# Shaping a minibinder's interface with a Luteibacter S24 family peptidase

The starting design is an 86-residue minibinder that lays its third and fourth helices across strands and loops of an S24 family peptidase from Luteibacter. All structures and outcomes here are computed predictions, not experimental measurements.

Target sequence, possibly one domain of the protein: MGNELHASRASHEQLTELLSPSSQIRRLRVLDDAMRGTICAGDIITVDTGNRDIDSGHCYLVVSEGAVRVRRLSFEGAVLSVNADSPDKTSYPDAIVAAGADDFVVLGRVIDRQGDKGL

Starting design: MARRRRRARRAVAAIDLSRYDFRNEGDVRRFRRKLRRLRREVRDPTRAVIRVLARLARELRRIGPRDAPLDEILDLILAIARRAAR

The predicted pose of the binder on its target:
């Protein structure tokens, strides 16, 4: 069973998956610390790939500069800021994306985060 | 290695969306089969492959309603990204 849904059948799966189109939900392990302060390496994020509308200040799974990334998006006039929450701006610089940029795509909204064993 | 990666990039770049009418179920199924084949072929992804897939996903967004097969391109990107992250 490689299906994260089976492993998480406790509380989240029971009613939410029955009431919504579950084919839009994806679970991913985050492998870097770009979003440190919010999402740590090793966390499992839940992404709604059916929700690609951008609400400023929220986290999204994106393709940016040829890489799949988790970033916080905000509108700043006609451009989109693509920010890492980490204070390490050398490793994880922020970016600005012009409207209609060819190599930037929003894949979905991050709607949940589960830490590792965190205890 | 390098030859296989260039071949995969070219195969993805060669996808021509104008050859499909996404209101036609037969064309949607044909496109899905092509994406599934590419998913098997792209085993060791590069940034170049991911860029081409992202542009394809963006173009699908422009041409059609939500029921275009954008979700299968997104699944392909996610599957490829998981391989790169390991």
């Amino acid at each position: 069973m490689g299906n994260e849904l089976h492993a998480s059948r406790a509380s989240h799966e029971q009613l939410t998956e029955l009431l919504s189109p579950s084919s839009q939900i994806r679970r991913l392990r985050v492998l870097d610390d770009a979003m440190r302060g919010t999402i740590c390496a090793g966390d499992i994020i839940t992404v709604d790939t059916g929700n690609r509308d951008i609400d400023s200040g929220h986290c999204y799974l994106v393709v940016s500069e040829g890489a799949v990334r988790v970033r916080r998006l905000s509108f700043e006039g006609a451009v989109l800021s693509v920010n890492a929450d980490s204070p390490d701006k050398t490793s994880y610089p922020d970016a600005i994306v012009a409207a209609g940029a060819d190599d930037f795509v929003v894949l979905g909204r991050v709607i949940d985060r589960q830490g590792d064993k965190g205890l | 290695m390098a030859r296989r990666r260039r071949r995969a990039r070219r195969a993805v770049a060669a996808i021509d969306l104008s050859r499909y009418d996404f209101r036609n179920e037969g064309d949607v199924r044909r496109f899905r089969r092509k994406l599934r084949r590419l998913r098997r072929e792209v085993r060791d992804p590069t940034r170049a492959v991911i860029r081409v897939l992202a542009r394809l996903a963006r173009e699908l967004r422009r041409i059609g309603p939500r029921d275009a097969p954008l979700d299968e391109i997104l699944d392909l990107i996610l599957a490829i990204a998981r391989r790169a992250a390991r």

Helix 3 covers the target's Val63 and Val105, and its arginines reach the target loops around Glu65 and Asp102. Helix 4 rests on the target's Leu28, Val68 and Leu107, with a salt bridge from binder Asp75 to target Arg26. Each variant makes one change to the best binder so far, called the parent, and is compared with it.

## Helix 4 over the target's strands

I77V shortens binder Ile77, which rests on target Leu107. The variant is predicted to lower affinity sharply. It has no reliable bound arrangement, so any reason is an inference, but valine may fall short of a hydrophobic contact that isoleucine just reaches.

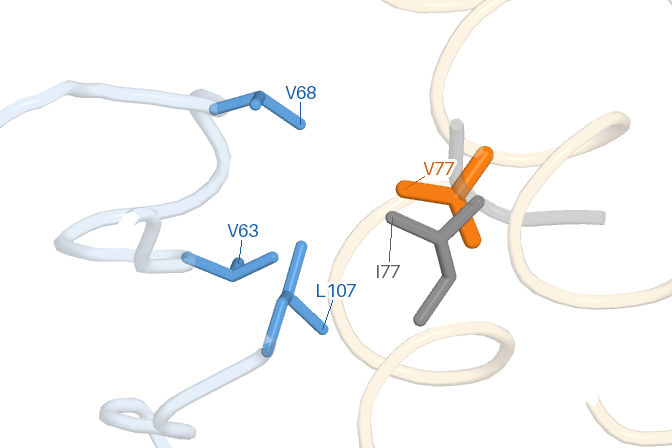
I77V near target Val63, Val68 and Leu107, with the old side chain gray, the new one orange and target residues blue. Throughout, dashed lines are the polar contacts of just the one model drawn; the discussion ignores those that don't recur across predictions.

R82A trims binder Arg82, which only grazes target Arg27 and Leu28. On this target the prediction is a probable wash, and the parent stays. Alanine makes no lasting contact, while binder Asp71 gains a hydrogen bond to target Gln24. The arginine seems to contribute little.

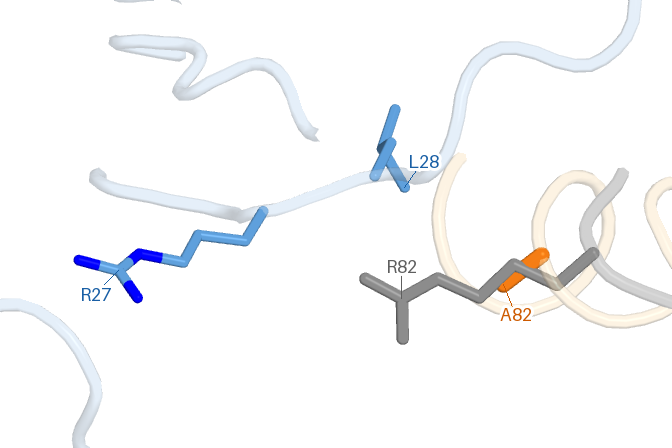
R82A beside target Arg27 and Leu28.

## The central patch and its flanking loops

A54I enlarges binder Ala54, which sits against target Val63 and Val105. Against the parent, predicted binding gives the parent a large advantage. The variant finds no dependable placement. Isoleucine suits valines chemically, but the helix probably lies too close to make room for it.

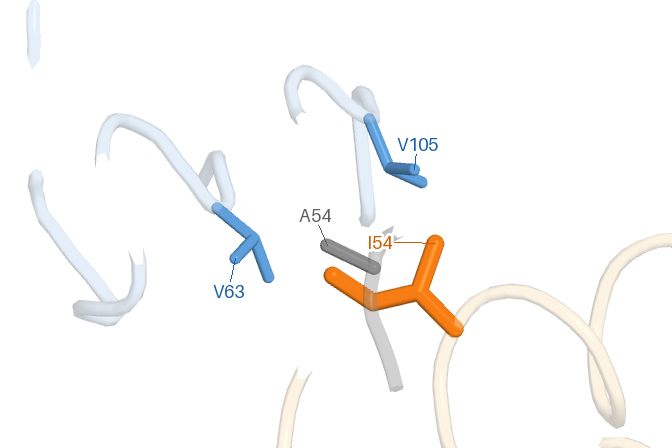
A54I facing target Val63 and Val105.

R51H replaces binder Arg51, which lies along target Glu65 and Gly66, hydrogen-bonds to the Glu65 backbone and forms a salt bridge with target Asp103. The change is modelled as affinity-lowering, and the docking becomes uncertain. Histidine, shorter and mostly neutral, probably cannot link the two loops.

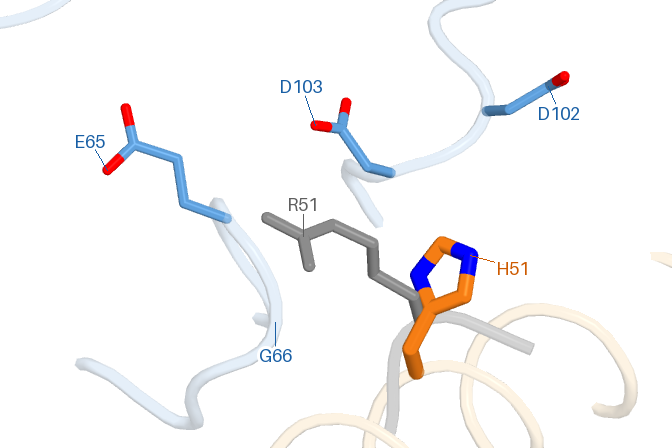
R51H among target Glu65, Gly66, Asp102 and Asp103.

L78F puts a ring in place of binder Leu78, which touches target Arg26 and Leu28. The computed verdict is a probable impairment. Phenylalanine keeps Arg26 but trades Leu28 for target Thr49 and Leu61. Those contacts apparently do not make up for leucine's fit.

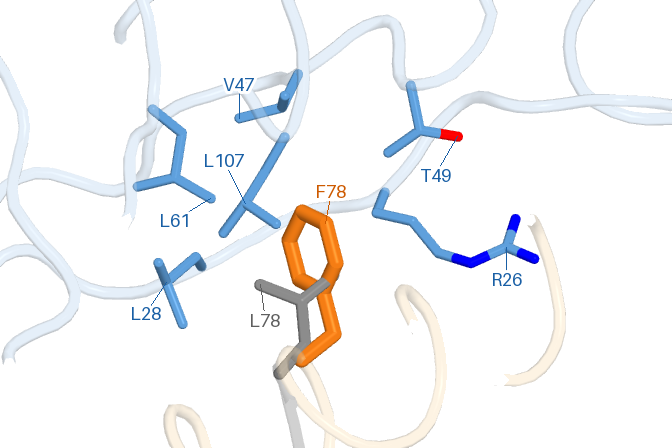
L78F with target Arg26, Leu28, Thr49 and Leu61.

R51E reverses the charge of binder Arg51, the link between target Glu65 and Asp103. In predicted binding, the advantage goes to the parent. Glutamate touches only target Gly66, losing the hydrogen bond and salt bridge. Together with histidine, this suggests that these acidic loops prefer a long, positive side chain.

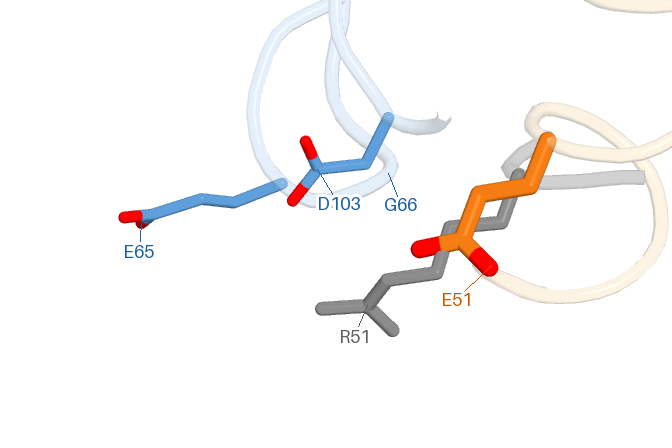
R51E near target Glu65, Gly66 and Asp103.

## The start of helix 4

L74V shortens binder Leu74, which leans on target Leu107. The variant is predicted to weaken binding greatly. No convincing complex emerges, and a plausible reason is that valine leaves a gap in the hydrophobic packing.

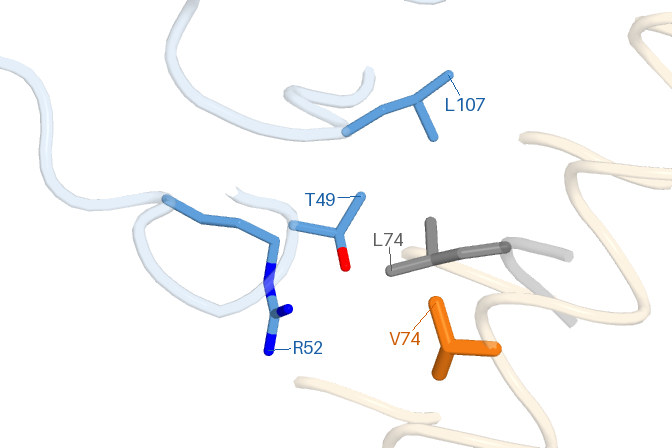
L74V laid onto the parent's pose, near target Thr49, Arg52 and Leu107.

D71N neutralizes binder Asp71, which has no persistent target contact in the parent. The prediction is a probable improvement, and this variant becomes the parent. Asn71 hydrogen-bonds to the backbone of target Ser23. Its amide can donate a hydrogen bond where aspartate cannot, though simply losing the charge could also explain the gain.

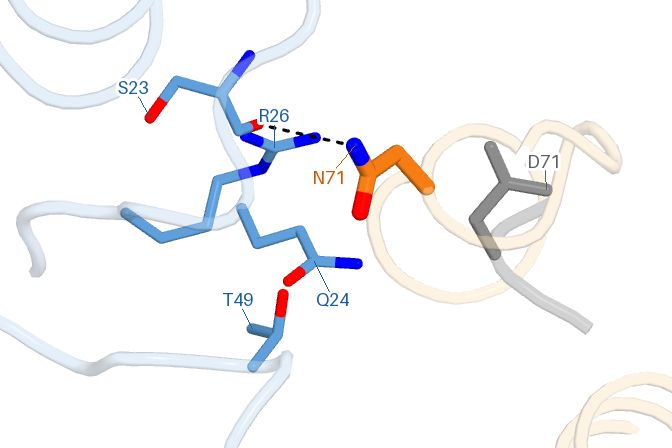
D71N beside target Ser23, Gln24, Arg26 and Thr49.

## Polar edges and hydrophobic contacts on both helices

R55I replaces binder Arg55, which in this parent lies against target Asp102 and forms a salt bridge with it. Computed binding favors the parent by a wide margin. The variant cannot be placed with confidence. Isoleucine cannot pair with a carboxylate, which may account for the loss.

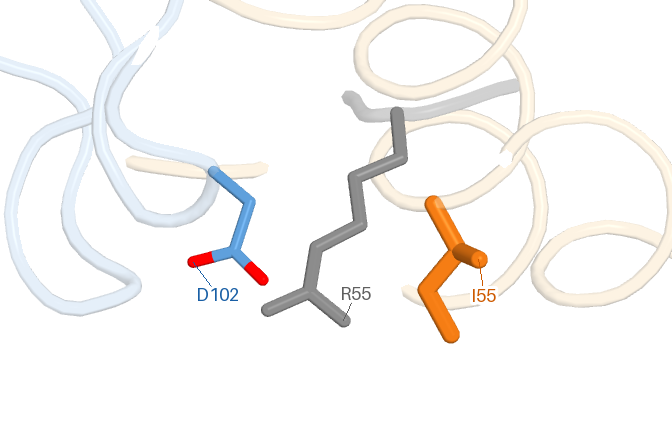
R55I laid onto the parent's pose, next to target Asp102.

L78R introduces a charge at binder Leu78, now resting on target Leu28. The change is modelled as strongly affinity-lowering, with no settled binding geometry. Arginine would probably bury its charge among hydrophobic residues, uncomfortably near target Arg26.

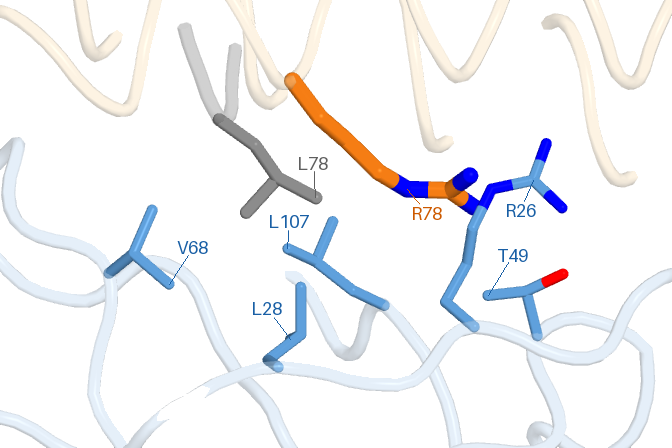
L78R laid onto the parent's pose, among target Arg26, Leu28, Val68 and Leu107.

N71L removes the amide that binder Asn71 offers to the target's Ser23 backbone. The expected effect is a wash, so Asn71 stays. Leucine contacts target Gln24, and binder Arg58 gains a salt bridge to target Asp102. Since leucine does about as well as asparagine, shedding aspartate's charge may matter more than that particular hydrogen bond.

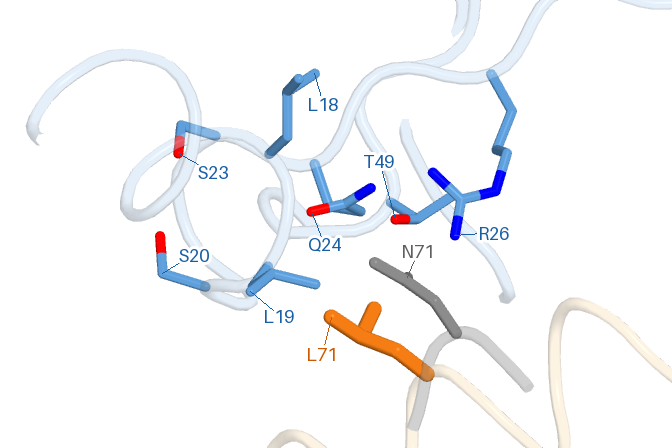
N71L near target Ser23, Gln24, Arg26 and Thr49.

## The target's Glu65 loop

R47F changes binder Arg47, which hydrogen-bonds to the target's Glu65 backbone and touches Gly66, while sitting near the like charge of target Arg69. In predicted binding, the parent comes out far ahead. The variant has no well-defined position on the target. Losing the backbone bond probably outweighs any relief from repulsion.

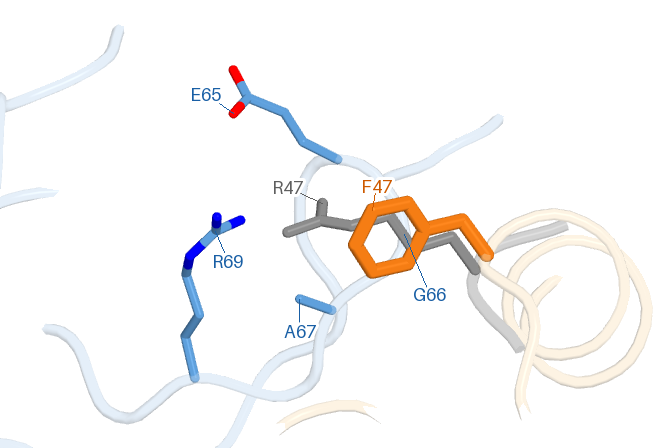
R47F beside target Glu65, Gly66, Ala67 and Arg69.

R47N puts a short polar residue in place of the same arginine on the target's Glu65 loop. The variant is predicted to reduce affinity greatly, and its placement is unresolved too. Asparagine can donate hydrogen bonds, so the two results suggest that arginine's reach, and perhaps its charge, is needed.

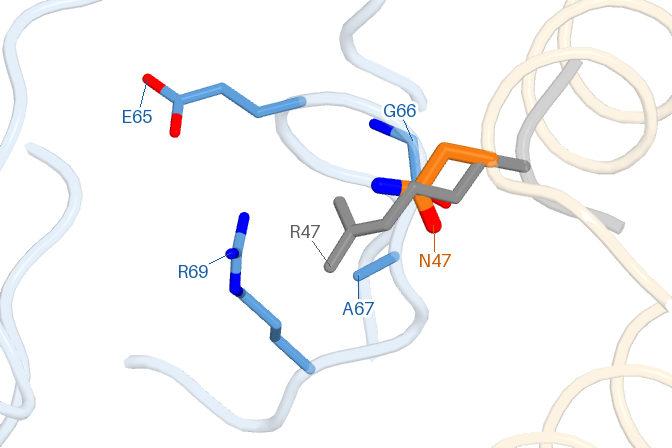
R47N beside target Glu65, Gly66, Ala67 and Arg69.

## Around the target's Leu107

L74Q makes binder Leu74 polar; in the current parent, the leucine contacts target Thr49. The computed result is a probable severe impairment. No trustworthy complex is found. Glutamine has enough length, so its amide is the likely problem on a surface that includes target Leu107.

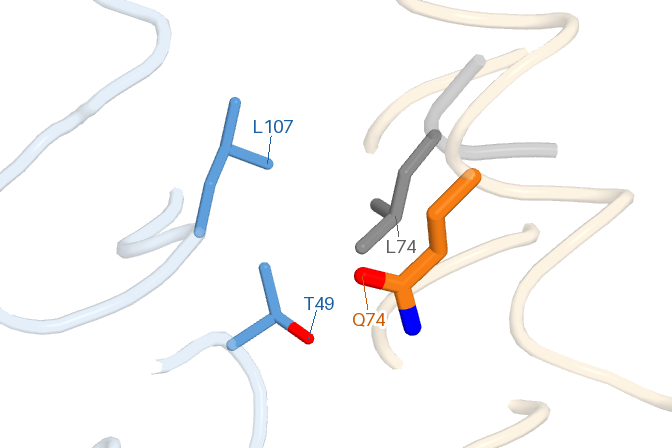
L74Q laid onto the parent's pose, near target Thr49 and Leu107.

A57L extends binder Ala57, which makes no consistent contact with the target. Predicted binding gives the advantage to the variant, and it becomes the parent. Leu57 just brushes target Leu107, while binder Leu74 regains contact with that residue and binder Arg58 forms a salt bridge with target Asp102. With so little direct contact, the benefit may come from better seating of both helices.

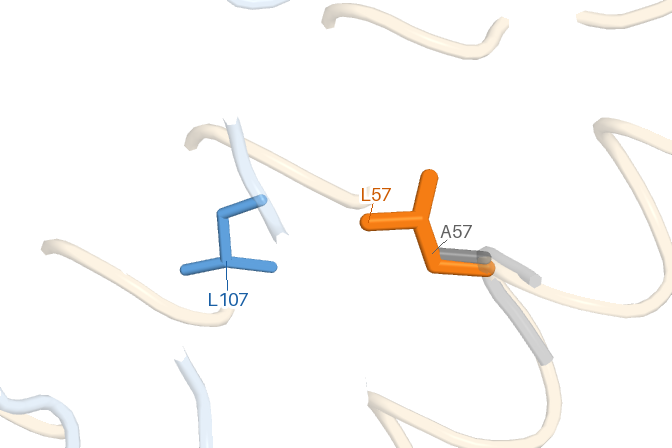
A57L next to target Leu107.

L57V shortens the new binder Leu57, which lightly touches target Leu107. The change is modelled as affinity-lowering. Valine skims both Val105 and Leu107 on the target, so the contacts do not readily explain the result. Leucine's longer reach or greater helix propensity may be responsible.

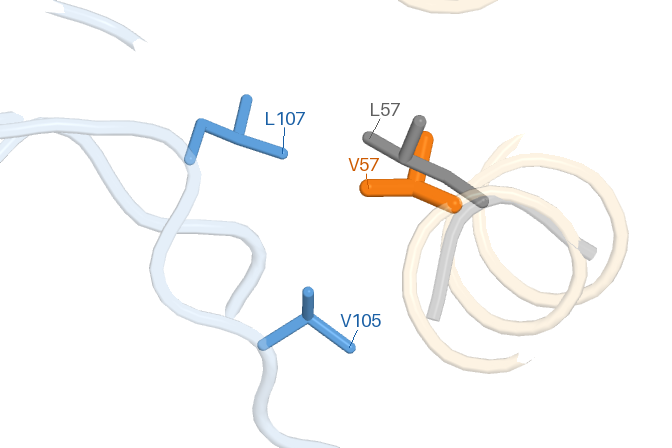
L57V near target Val105 and Leu107.

L74I moves the side-chain branch of binder Leu74, which now lies on target Thr49 and Leu107. The prediction is a probable improvement, and the change is carried forward. Ile74 keeps both partners. Elsewhere, binder Arg55 settles against target Asp102, binder Leu57 meets target Val105, and binder Asn71 hydrogen-bonds to target Thr49. Binder Arg58 loses its salt bridge to Asp102, and binder Arg61 loses a hydrogen bond to the Leu107 backbone. Given valine and glutamine, this site seems to need a leucine-sized hydrophobic group, with isoleucine's shape fitting better.

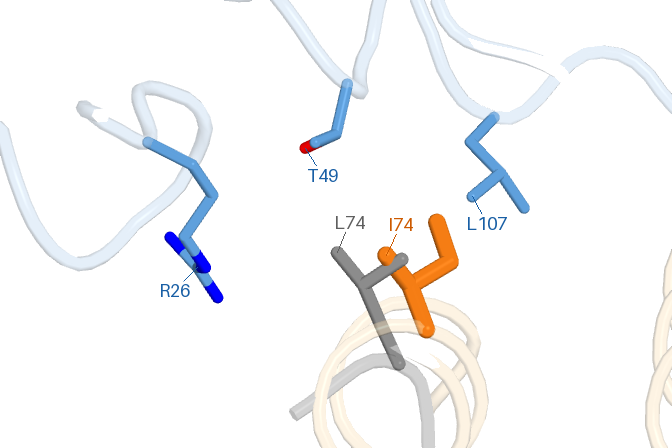
L74I with target Arg26, Thr49 and Leu107.

## Helix 3 along the target's Val63 and Val105

A54W places tryptophan at binder Ala54, currently against target Val63. The computed comparison heavily favors the parent. The variant adopts no clear binding mode. As with isoleucine, the added bulk probably holds the helix off the target.

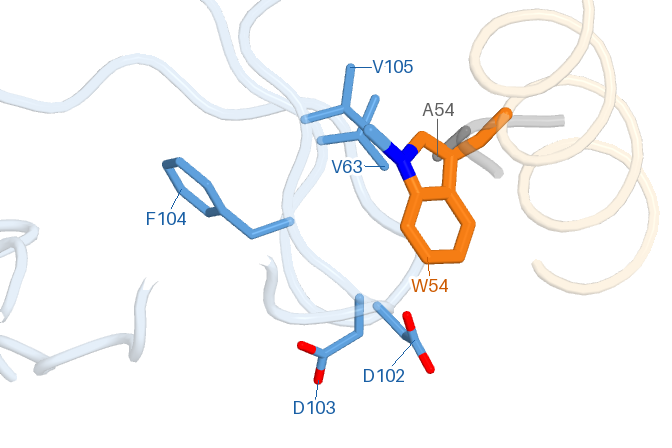
A54W among target Val63, Asp102, Asp103, Phe104 and Val105.

R58K swaps the positive group of binder Arg58, which hydrogen-bonds to the backbone of target Gly100 and Ala101 and lies across target Val105. The variant is predicted to preserve affinity, and the parent is retained. Lysine keeps Val105 and bonds to the backbone of target Ala101 and Phe104, while binder Arg55 loses its close packing against target Asp102. Either long, positive donor appears to serve this loop.

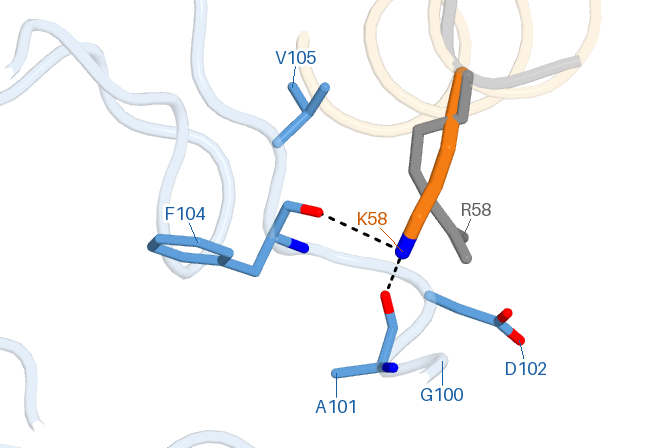
R58K beside target Gly100, Ala101, Asp102, Phe104 and Val105.

## The whole interface

The best design carries D71N, A57L and L74I. It is predicted to bind far better than the starting design, with a confidently modelled interface.

Final design: MARRRRRARRAVAAIDLSRYDFRNEGDVRRFRRKLRRLRREVRDPTRAVIRVLARLLRELRRIGPRDAPLNEIIDLILAIARRAAR

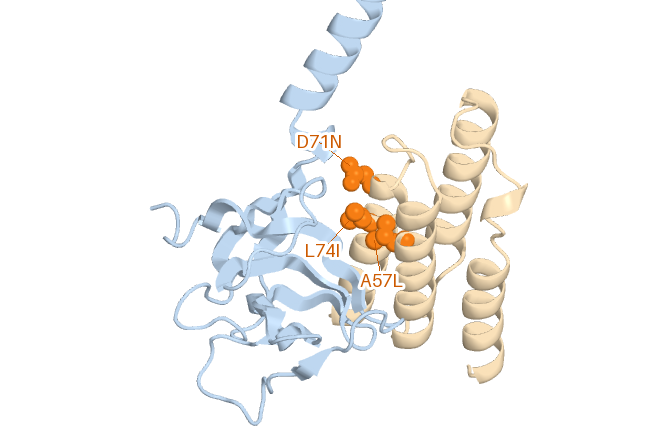
The final complex, with the target pale blue, the binder pale orange and the side chains that differ from the start as orange spheres.

The predictions favor a closely fitted hydrophobic center over the target's Leu28, Val63, Val68, Val105 and Leu107. On the binder, that means a small alanine at 54, leucine at 57 and 78, and isoleucine at 74 and 77. Shape matters along with hydrophobicity, since even moving a branch alters the outcome.

Around that center, they favor long, positive binder side chains: Arg47 and Arg51 for the target's Glu65 backbone, Arg51 and Arg55 for its Asp103 and Asp102, and arginine or lysine at 58 for the backbone around its Ala101. Binder position 71 does better uncharged, as asparagine or leucine, and position 82 tolerates alanine. Binder Ile50, Arg61, Asp75 and Ala81 also contact the target, but their preferences are untested.

The binder changes to avoid, by these predictions, are added bulk at 54, valine at 57, 74 or 77, a polar group at 74, a ring or positive charge at 78, and giving up the long, positive side chains at 47, 51 or 55.